Substitutions in a nanobody against a bacterial anti-sigma-factor antagonist

Our target was an anti-sigma-factor antagonist from Gammaproteobacteria, possibly just one domain of it: MTIKISGRFDFSKHQDFINAYKAYPKGEMGFVVDLAEAEYMDSSAMGMLLQLREHSSKVKDSVVLANGNDAINEILKIANFGKLFLIK

The starting nanobody, numbered sequentially along its chain, was: QVQLQESGGGLVQAGGSLTLSCAVSGLVSDIVLTGWFRQAPGKEREFVAAIKSRDGSTYYTDSVKGRFTISRDNAKNTVFLQMNSLKPEDTAVYYCAARSVEIDTPPSVAENYAYWGQGTQVTVSS

The predicted pose of the binder on its target:
């Protein structure tokens, strides 16, 4: 399942982000978060990604963070998210 | 964050027309999909139509195809539902709904919409 983020990835998207995946059974799905059109990401978005991982099958490849710009990828690198997510 | 306000409902004779409006305010640049749902007395809420912000792609439930047109005025942050050839079966409260993430699930899934208006009554008399 793919969740595409455009513009700001912050707490303003929290409810729509949860609604996208909560109907699916826990631990049975993988997710792609497509960041190709994301322009901004903050610490609340990182928490939302961790919550999505808890809902997924919890293996490294169960949540893919894709197509982030340089600023976003730097944030992911500083947070060491490559240990928890597949970043491509 | 995002507020939705419907207007344009009312009483109309069968065969007539109405235009519903949904004014979107707040963080409007974050909205990726806006849609209309309706609920008749004693029935479950059902999908009517939706429009994507990105490319203007439209979706309709089968019972309204050819009669209803959804459109958007980006300058006014307003989504419209033009309802033509109205039938008594179209009588319902019409709700505007919106979401700020793009997902693979159909636009007809009400649970995927975080933002809802208060609704506007449409009554079609025979």
């Amino acid at each position: 399942m793919t969740i595409k983020i455009s513009g700001r990835f912050d707490f303003s998207k929290h409810q729509d982000f949860i609604n996208a995946y909560k109907a699916y059974p826990k631990g049975e799905m993988g997710f792609v978060v497509d960041l190709a059109e994301a322009e901004y990401m903050d610490s609340s978005a990182m928490g939302m990604l961790l919550q999505l991982r808890e809902h997924s099958s919890k293996v490294k490849d169960s949540v893919v963070l894709a197509n982030g710009n340089d600023a976003i990828n730097e944030i992911l690198k500083i947070a060491n998210f490559g240990k928890l997510f597949l970043i491509k | 964050q995002v507020q939705l306000q419907e207007s344009g409902g009312g009483l109309v004779q069968a065969g007539g027309s109405l235009t519903l409006s949904c004014a979107v305010s707040g963080l409007v640049s974050d909205i990726v999909l806006t849609g209309w749902f309706r609920q008749a007395p004693g029935k479950e809420r059902e999908f009517v139509a939706a429009i994507k912000s990105r490319d203007g792609s439209t979706y309709y439930t089968d019972s309204v195809k050819g009669r209803f047109t959804i459109s958007r005025d980006n300058a006014k942050n307003t989504v419209f539902l033009q309802m033509n050839s109205l039938k008594p079966e179209d009588t319902a409260v019409y709700y505007c709904a919106a979401r700020s993430v793009e997902i693979d699930t159909p636009p007809s899934v009400a649970e995927n919409y975080a933002y809802w208006g208060q609704g506007t009554q449409v009554t079609v008399s025979s």

Nothing was measured in a lab; every structure and every outcome came from computational prediction.

We began in the nanobody's CDR3 loop with E102P. The glutamate lay against the target's K4, and their backbones shared a hydrogen bond. The variant underperformed the starting design in silico and could not be placed reliably on the target. Proline has no amide hydrogen and restricts the backbone, so it probably disturbed the pairing with the strand carrying K4.

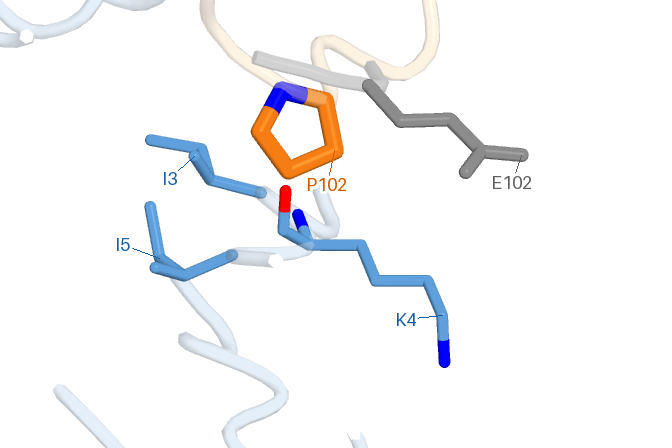
E102P, laid onto the earlier design's pose near target I3, K4 and I5, with the old side chain gray, the new one orange and the target's residues blue. Throughout, dashed lines are the polar contacts of just the one model drawn; only those that persist from model to model count as bonds in the text.

Next door came I103V. This isoleucine nestled among the target's M1, I3 and A20, between strand and helix. Valine underperformed, leaving the binding arrangement uncertain. It is only one carbon shorter, but that may have been enough to underfill this hydrophobic spot.

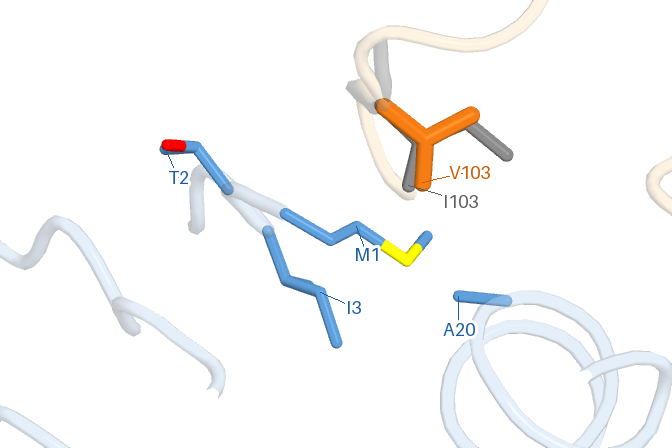
I103V with target M1, T2, I3 and A20.

Round three was T105W, at a CDR3 threonine that only brushed the target's M1 and Y24. Here the prediction favored the incumbent, our best design so far, and gave no dependable complex for the variant. Perhaps that light contact left too little room for an indole ring.

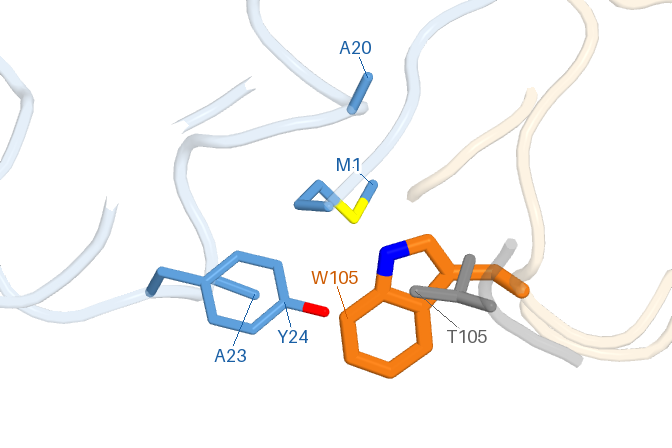
T105W beside target M1, A20, A23 and Y24.

Then came D104F. The aspartate rested on the target's T2 and hydrogen-bonded to its backbone. In silico the substitution underperformed, with no clear docking position. A phenyl ring cannot make that side-chain hydrogen bond, and its bulk may have added to the trouble.

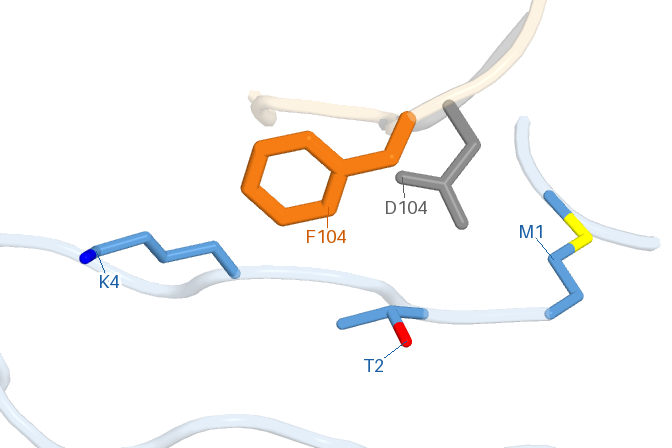
D104F near target M1, T2 and K4.

S100Q took us to the part of CDR3 facing the helix, where serine bonded to the target's D16 through both backbone and side chain. Glutamine underperformed the incumbent, and its complex remained unresolved. Although it can donate hydrogen bonds too, it was probably too long for so close an approach.

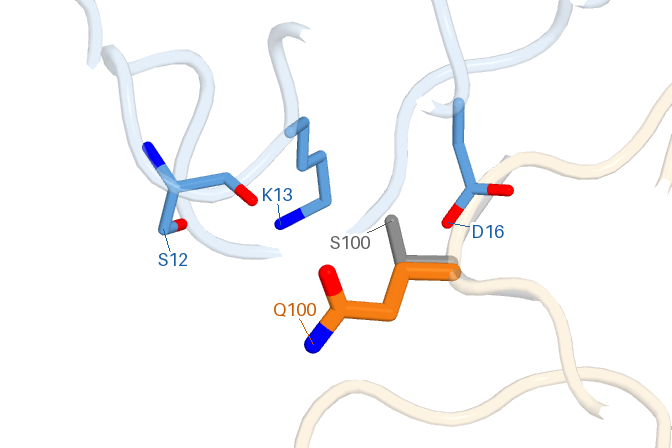
S100Q with target S12, K13 and D16.

Round six tried E102F, again at the glutamate paired with the target's K4. The result was a design that underperformed and had no trustworthy placement. Phenylalanine can still make backbone hydrogen bonds, so the side chain seemed to matter as well, plausibly through glutamate's attraction to the lysine.

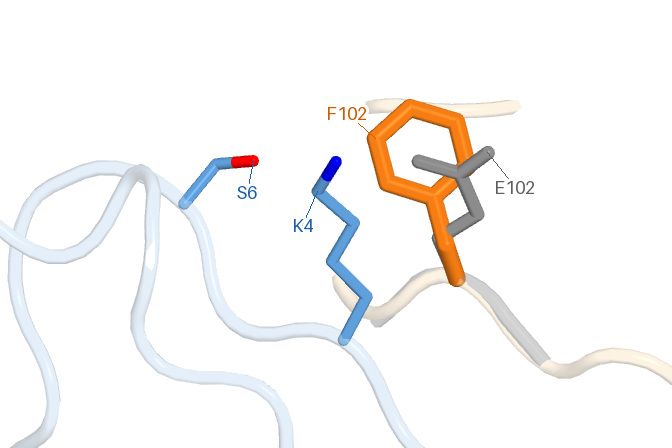
E102F next to target K4 and S6.

S100Y+A114H changed both ends of CDR3. S100 had its two bonds to the target's D16, while A114 sat against Q15 and D16 and bonded to D16 through its backbone. Together the substitutions underperformed, and the model could not settle on a complex. Two rings may have crowded the helix, though we could not apportion the blame.

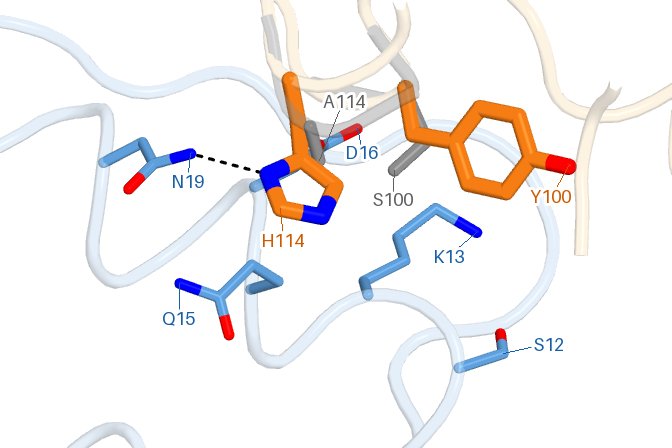
S100Y+A114H with target S12, K13, Q15, D16 and N19.

In round eight, V101I altered a CDR3 valine that leaned on the target's K13 and D16. It outperformed the incumbent in silico and took its place. Isoleucine touched the same two residues, so the contacts alone did not explain the gain. Its extra carbon may have fitted more snugly against their nonpolar portions.

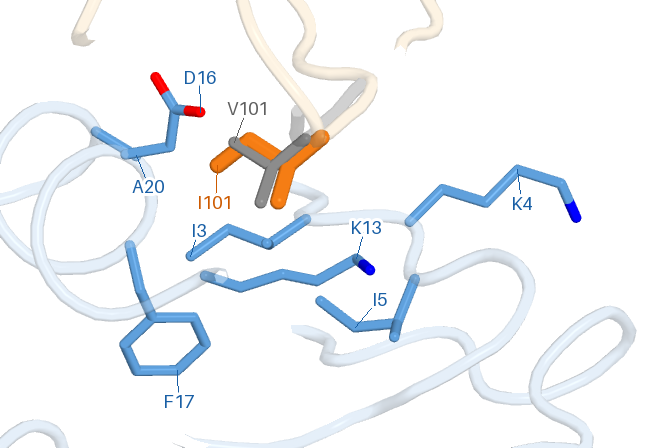
V101I among target I3, K4, I5, K13, D16, F17 and A20.

R54W moved us to CDR2. The arginine formed a salt bridge with the target's E37, while also lying near the like-charged K4. Tryptophan underperformed the V101I design. It merely grazed E37, and the binder's E102 lost its packing against K4. The salt bridge was apparently worth more than any relief from repulsion.

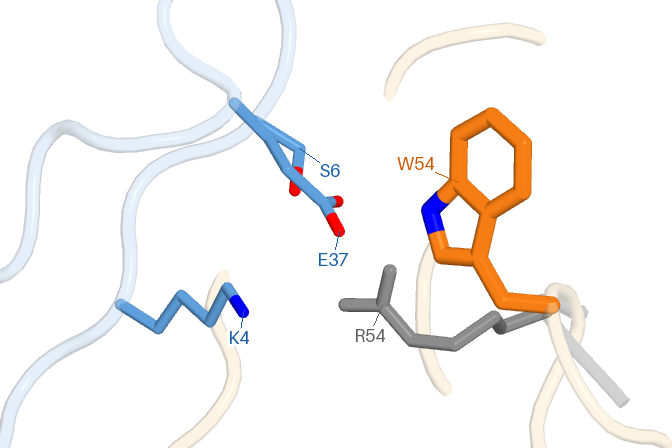
R54W near target K4, S6 and E37.

Next was D104L+E111S, both in CDR3. D104 held the backbone of the target's T2, and E111 had only a glancing contact with N19. This pair underperformed by a wide margin, with no credible pose. Leucine, like phenylalanine, gave up the side-chain bond to T2, a likely cost, though E111S could also have contributed.

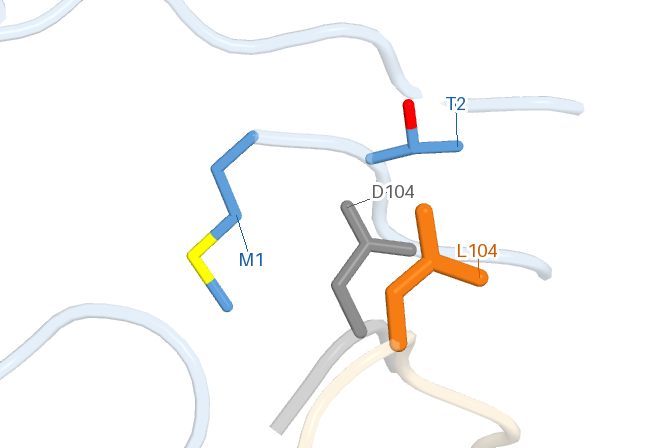
D104L beside target M1 and T2.

Round eleven made D104G alone, at that same contact with the target's T2. The computed result fell far below the incumbent's, and the binder's position became uncertain. Glycine could hardly be too bulky, so the missing polar side chain, perhaps along with a floppier loop, was the likelier cause.

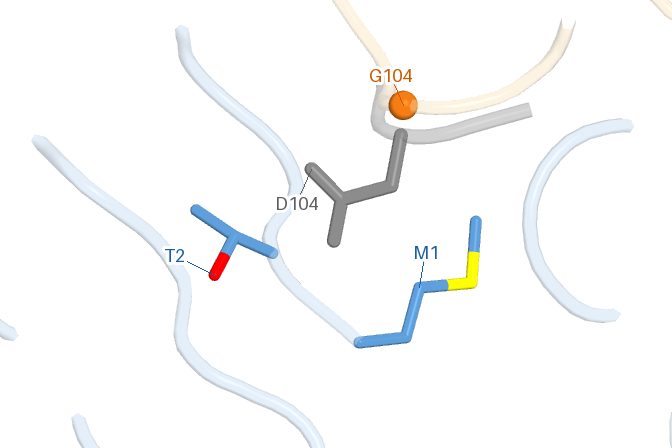
D104G with target M1 and T2.

With N112Q we came to a CDR3 asparagine at the fringe of the target's D16, N19 and A20. Glutamine outperformed it in silico and was carried forward alongside V101I. The longer side chain reached a hydrogen bond with the backbone of A20. Meanwhile the binder's D104 gained contact with M1 and two further hydrogen bonds to T2, one between backbones. Better anchoring on the helix may have helped seat the loop along the strand.

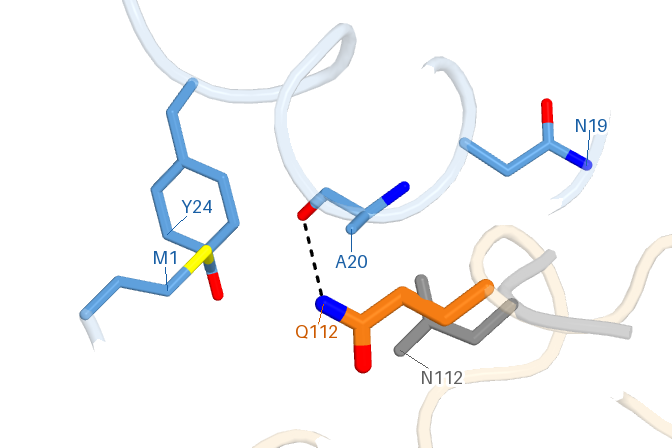
N112Q near target M1, N19, A20 and Y24.

S100E revisited the serine bonded twice to the target's D16. This variant underperformed the incumbent heavily. The backbone bond survived, but the side-chain bond was gone, and a negative charge now sat close to the aspartate. Repulsion probably compounded the size problem suggested by glutamine.

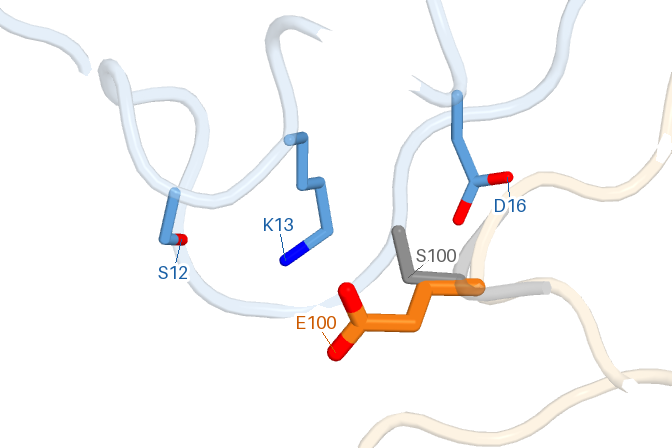
S100E with target S12, K13 and D16.

Round fourteen combined I103L+D104S. In the incumbent, I103 now rested only on the target's A20, while D104 touched M1 and T2 and made several hydrogen bonds to T2. The combination outperformed in silico and became the new incumbent. Leucine reached both I3 and A20. Serine dropped the M1 contact and the bond to T2's side chain but kept both bonds to its backbone, and the binder's T105 settled against M1. Leucine's shape may have suited the hydrophobic spot better, but this round could not separate the two substitutions.

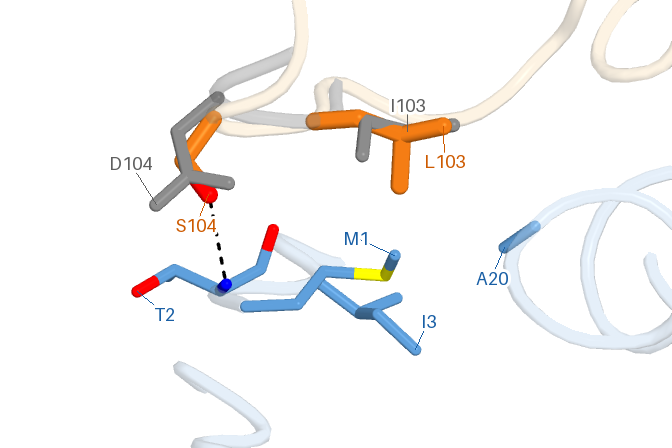
I103L+D104S with target M1, T2, I3 and A20.

Then came V28I+S104D. V28, in CDR1, had no lasting contact with the target, and S104 was bonded to the backbone of T2. The prediction came out about level with the incumbent, which we kept. I28 made no lasting contact either. Aspartate recovered M1 and the extra bond to T2, while T105 lost M1, a seemingly even trade. That hinted that leucine had supplied the previous gain, though V28I kept this from being a clean test.

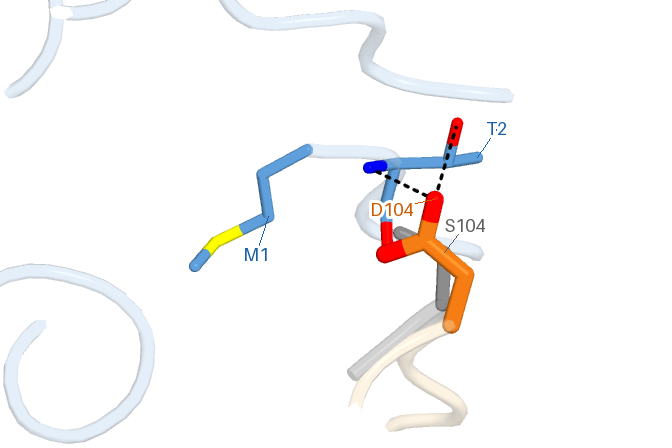
S104D beside target M1 and T2.

L103A changed the leucine lying against the target's I3 and A20. Alanine underperformed dramatically in silico, and no reliable complex emerged. Taken with valine, this suggested that the position needed a hydrophobic side chain long enough to span strand and helix.

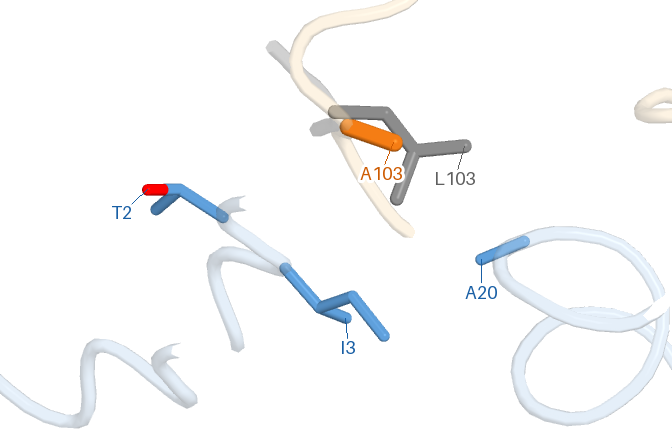
L103A with target T2, I3 and A20.

Round seventeen was S104D+V109I, pairing the serine on the target's T2 with a CDR3 valine that made no consistent contact. It roughly matched the incumbent and was not adopted. I109 just skimmed Y24, and D104 again took over M1 from T105 and added a bond to T2. Serine and aspartate looked largely interchangeable here, presumably because either could bond to the target's backbone.

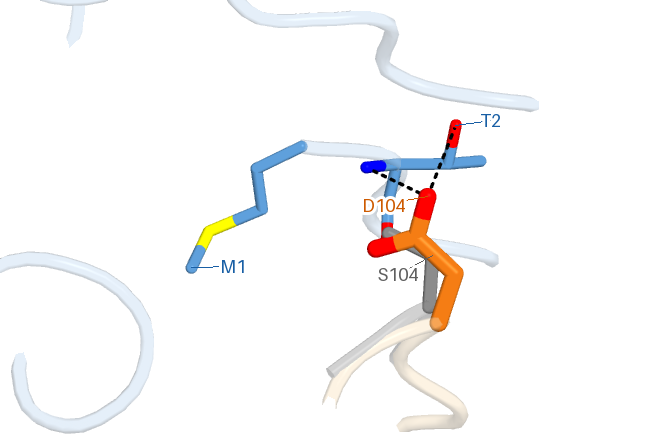
S104D near target M1 and T2.

I101L swapped an isoleucine, by now resting only on the target's D16, for its isomer. The incumbent outperformed this variant in silico. Yet leucine touched more of the helix, reaching K13 and F17 as well as D16, so the contacts did not account for the loss. The branching near the backbone that valine and isoleucine share may have helped hold the loop's shape.

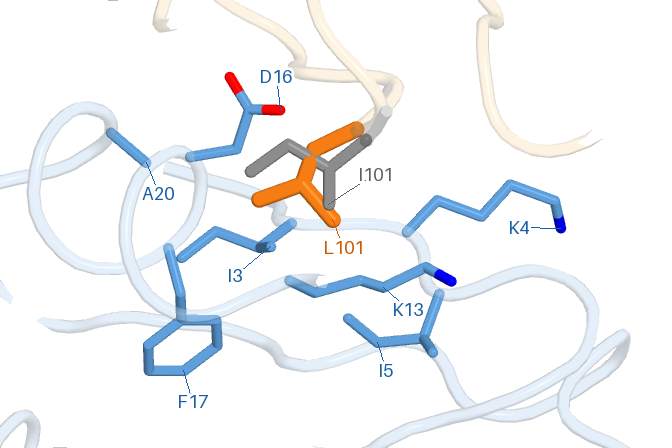
I101L among target I3, K4, I5, K13, D16, F17 and A20.

In round nineteen, R99T replaced an arginine at the base of CDR3 that made only faint contact with the target's D16. Threonine underperformed by a large margin. Its own contact was equally faint, but its neighbors rearranged. The binder's I101 gained I5, K13 and F17, while E102 lost its packing against K4, Q112 its bond to A20, and A114 its contact with Q15. We inferred that arginine helped organize the loop, and its charge may also have complemented D16.

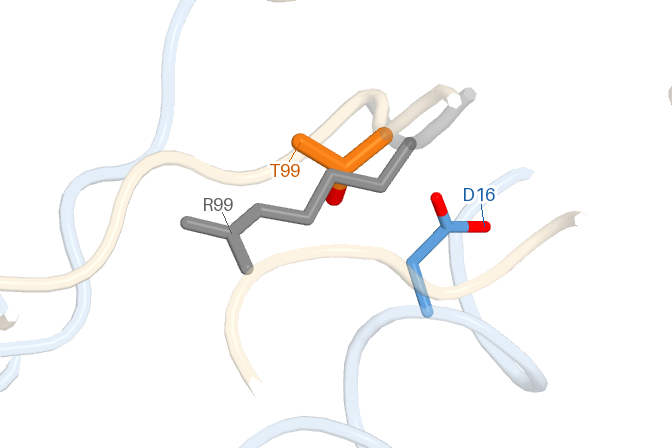
R99T beside target D16.

The best design was therefore the one from round fourteen, carrying V101I+I103L+D104S+N112Q. It far outperformed the starting nanobody in silico, and its interface was predicted with confidence. Its sequence was: QVQLQESGGGLVQAGGSLTLSCAVSGLVSDIVLTGWFRQAPGKEREFVAAIKSRDGSTYYTDSVKGRFTISRDNAKNTVFLQMNSLKPEDTAVYYCAARSIELSTPPSVAEQYAYWGQGTQVTVSS

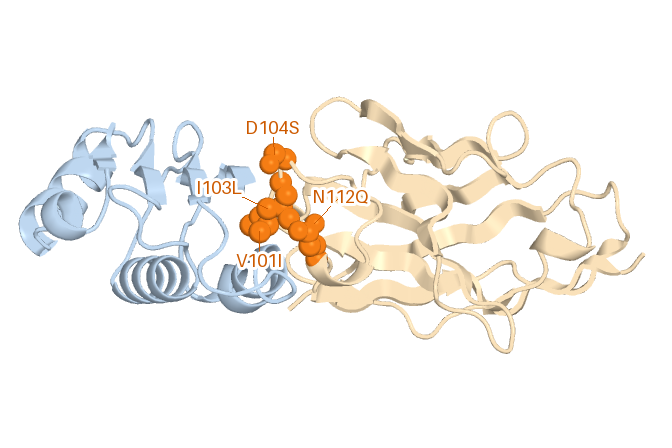
The whole final complex, with the target pale blue, the binder pale orange and the side chains that differ from the start as orange spheres.

So what did this target want? The predictions favored a CDR3 that paired with its first strand while holding the neighboring helix. Along the strand, that meant glutamate at binder position 102 against the target's K4, and a small polar residue, serine or aspartate, at 104 to bond with T2, with T105 lying alongside near M1. Between strand and helix, position 103 needed a full-sized aliphatic side chain against I3 and A20, leucine in the best design.

On the helix, the predictions favored the binder's small S100 and A114 bonded to the target's D16, isoleucine at 101, and glutamine at 112 reaching the backbone of A20. They also favored keeping two binder arginines: R54 for its salt bridge to the target's E37, and R99 for its apparent support of the loop.

The things to avoid, by these predictions, were proline or phenylalanine at 102, shorter side chains at 103, glycine or large hydrophobic residues at 104, tryptophan at 105, and longer or acidic side chains at 100. Extra contacts were no guarantee either: leucine at 101 touched more of the target and still underperformed isoleucine.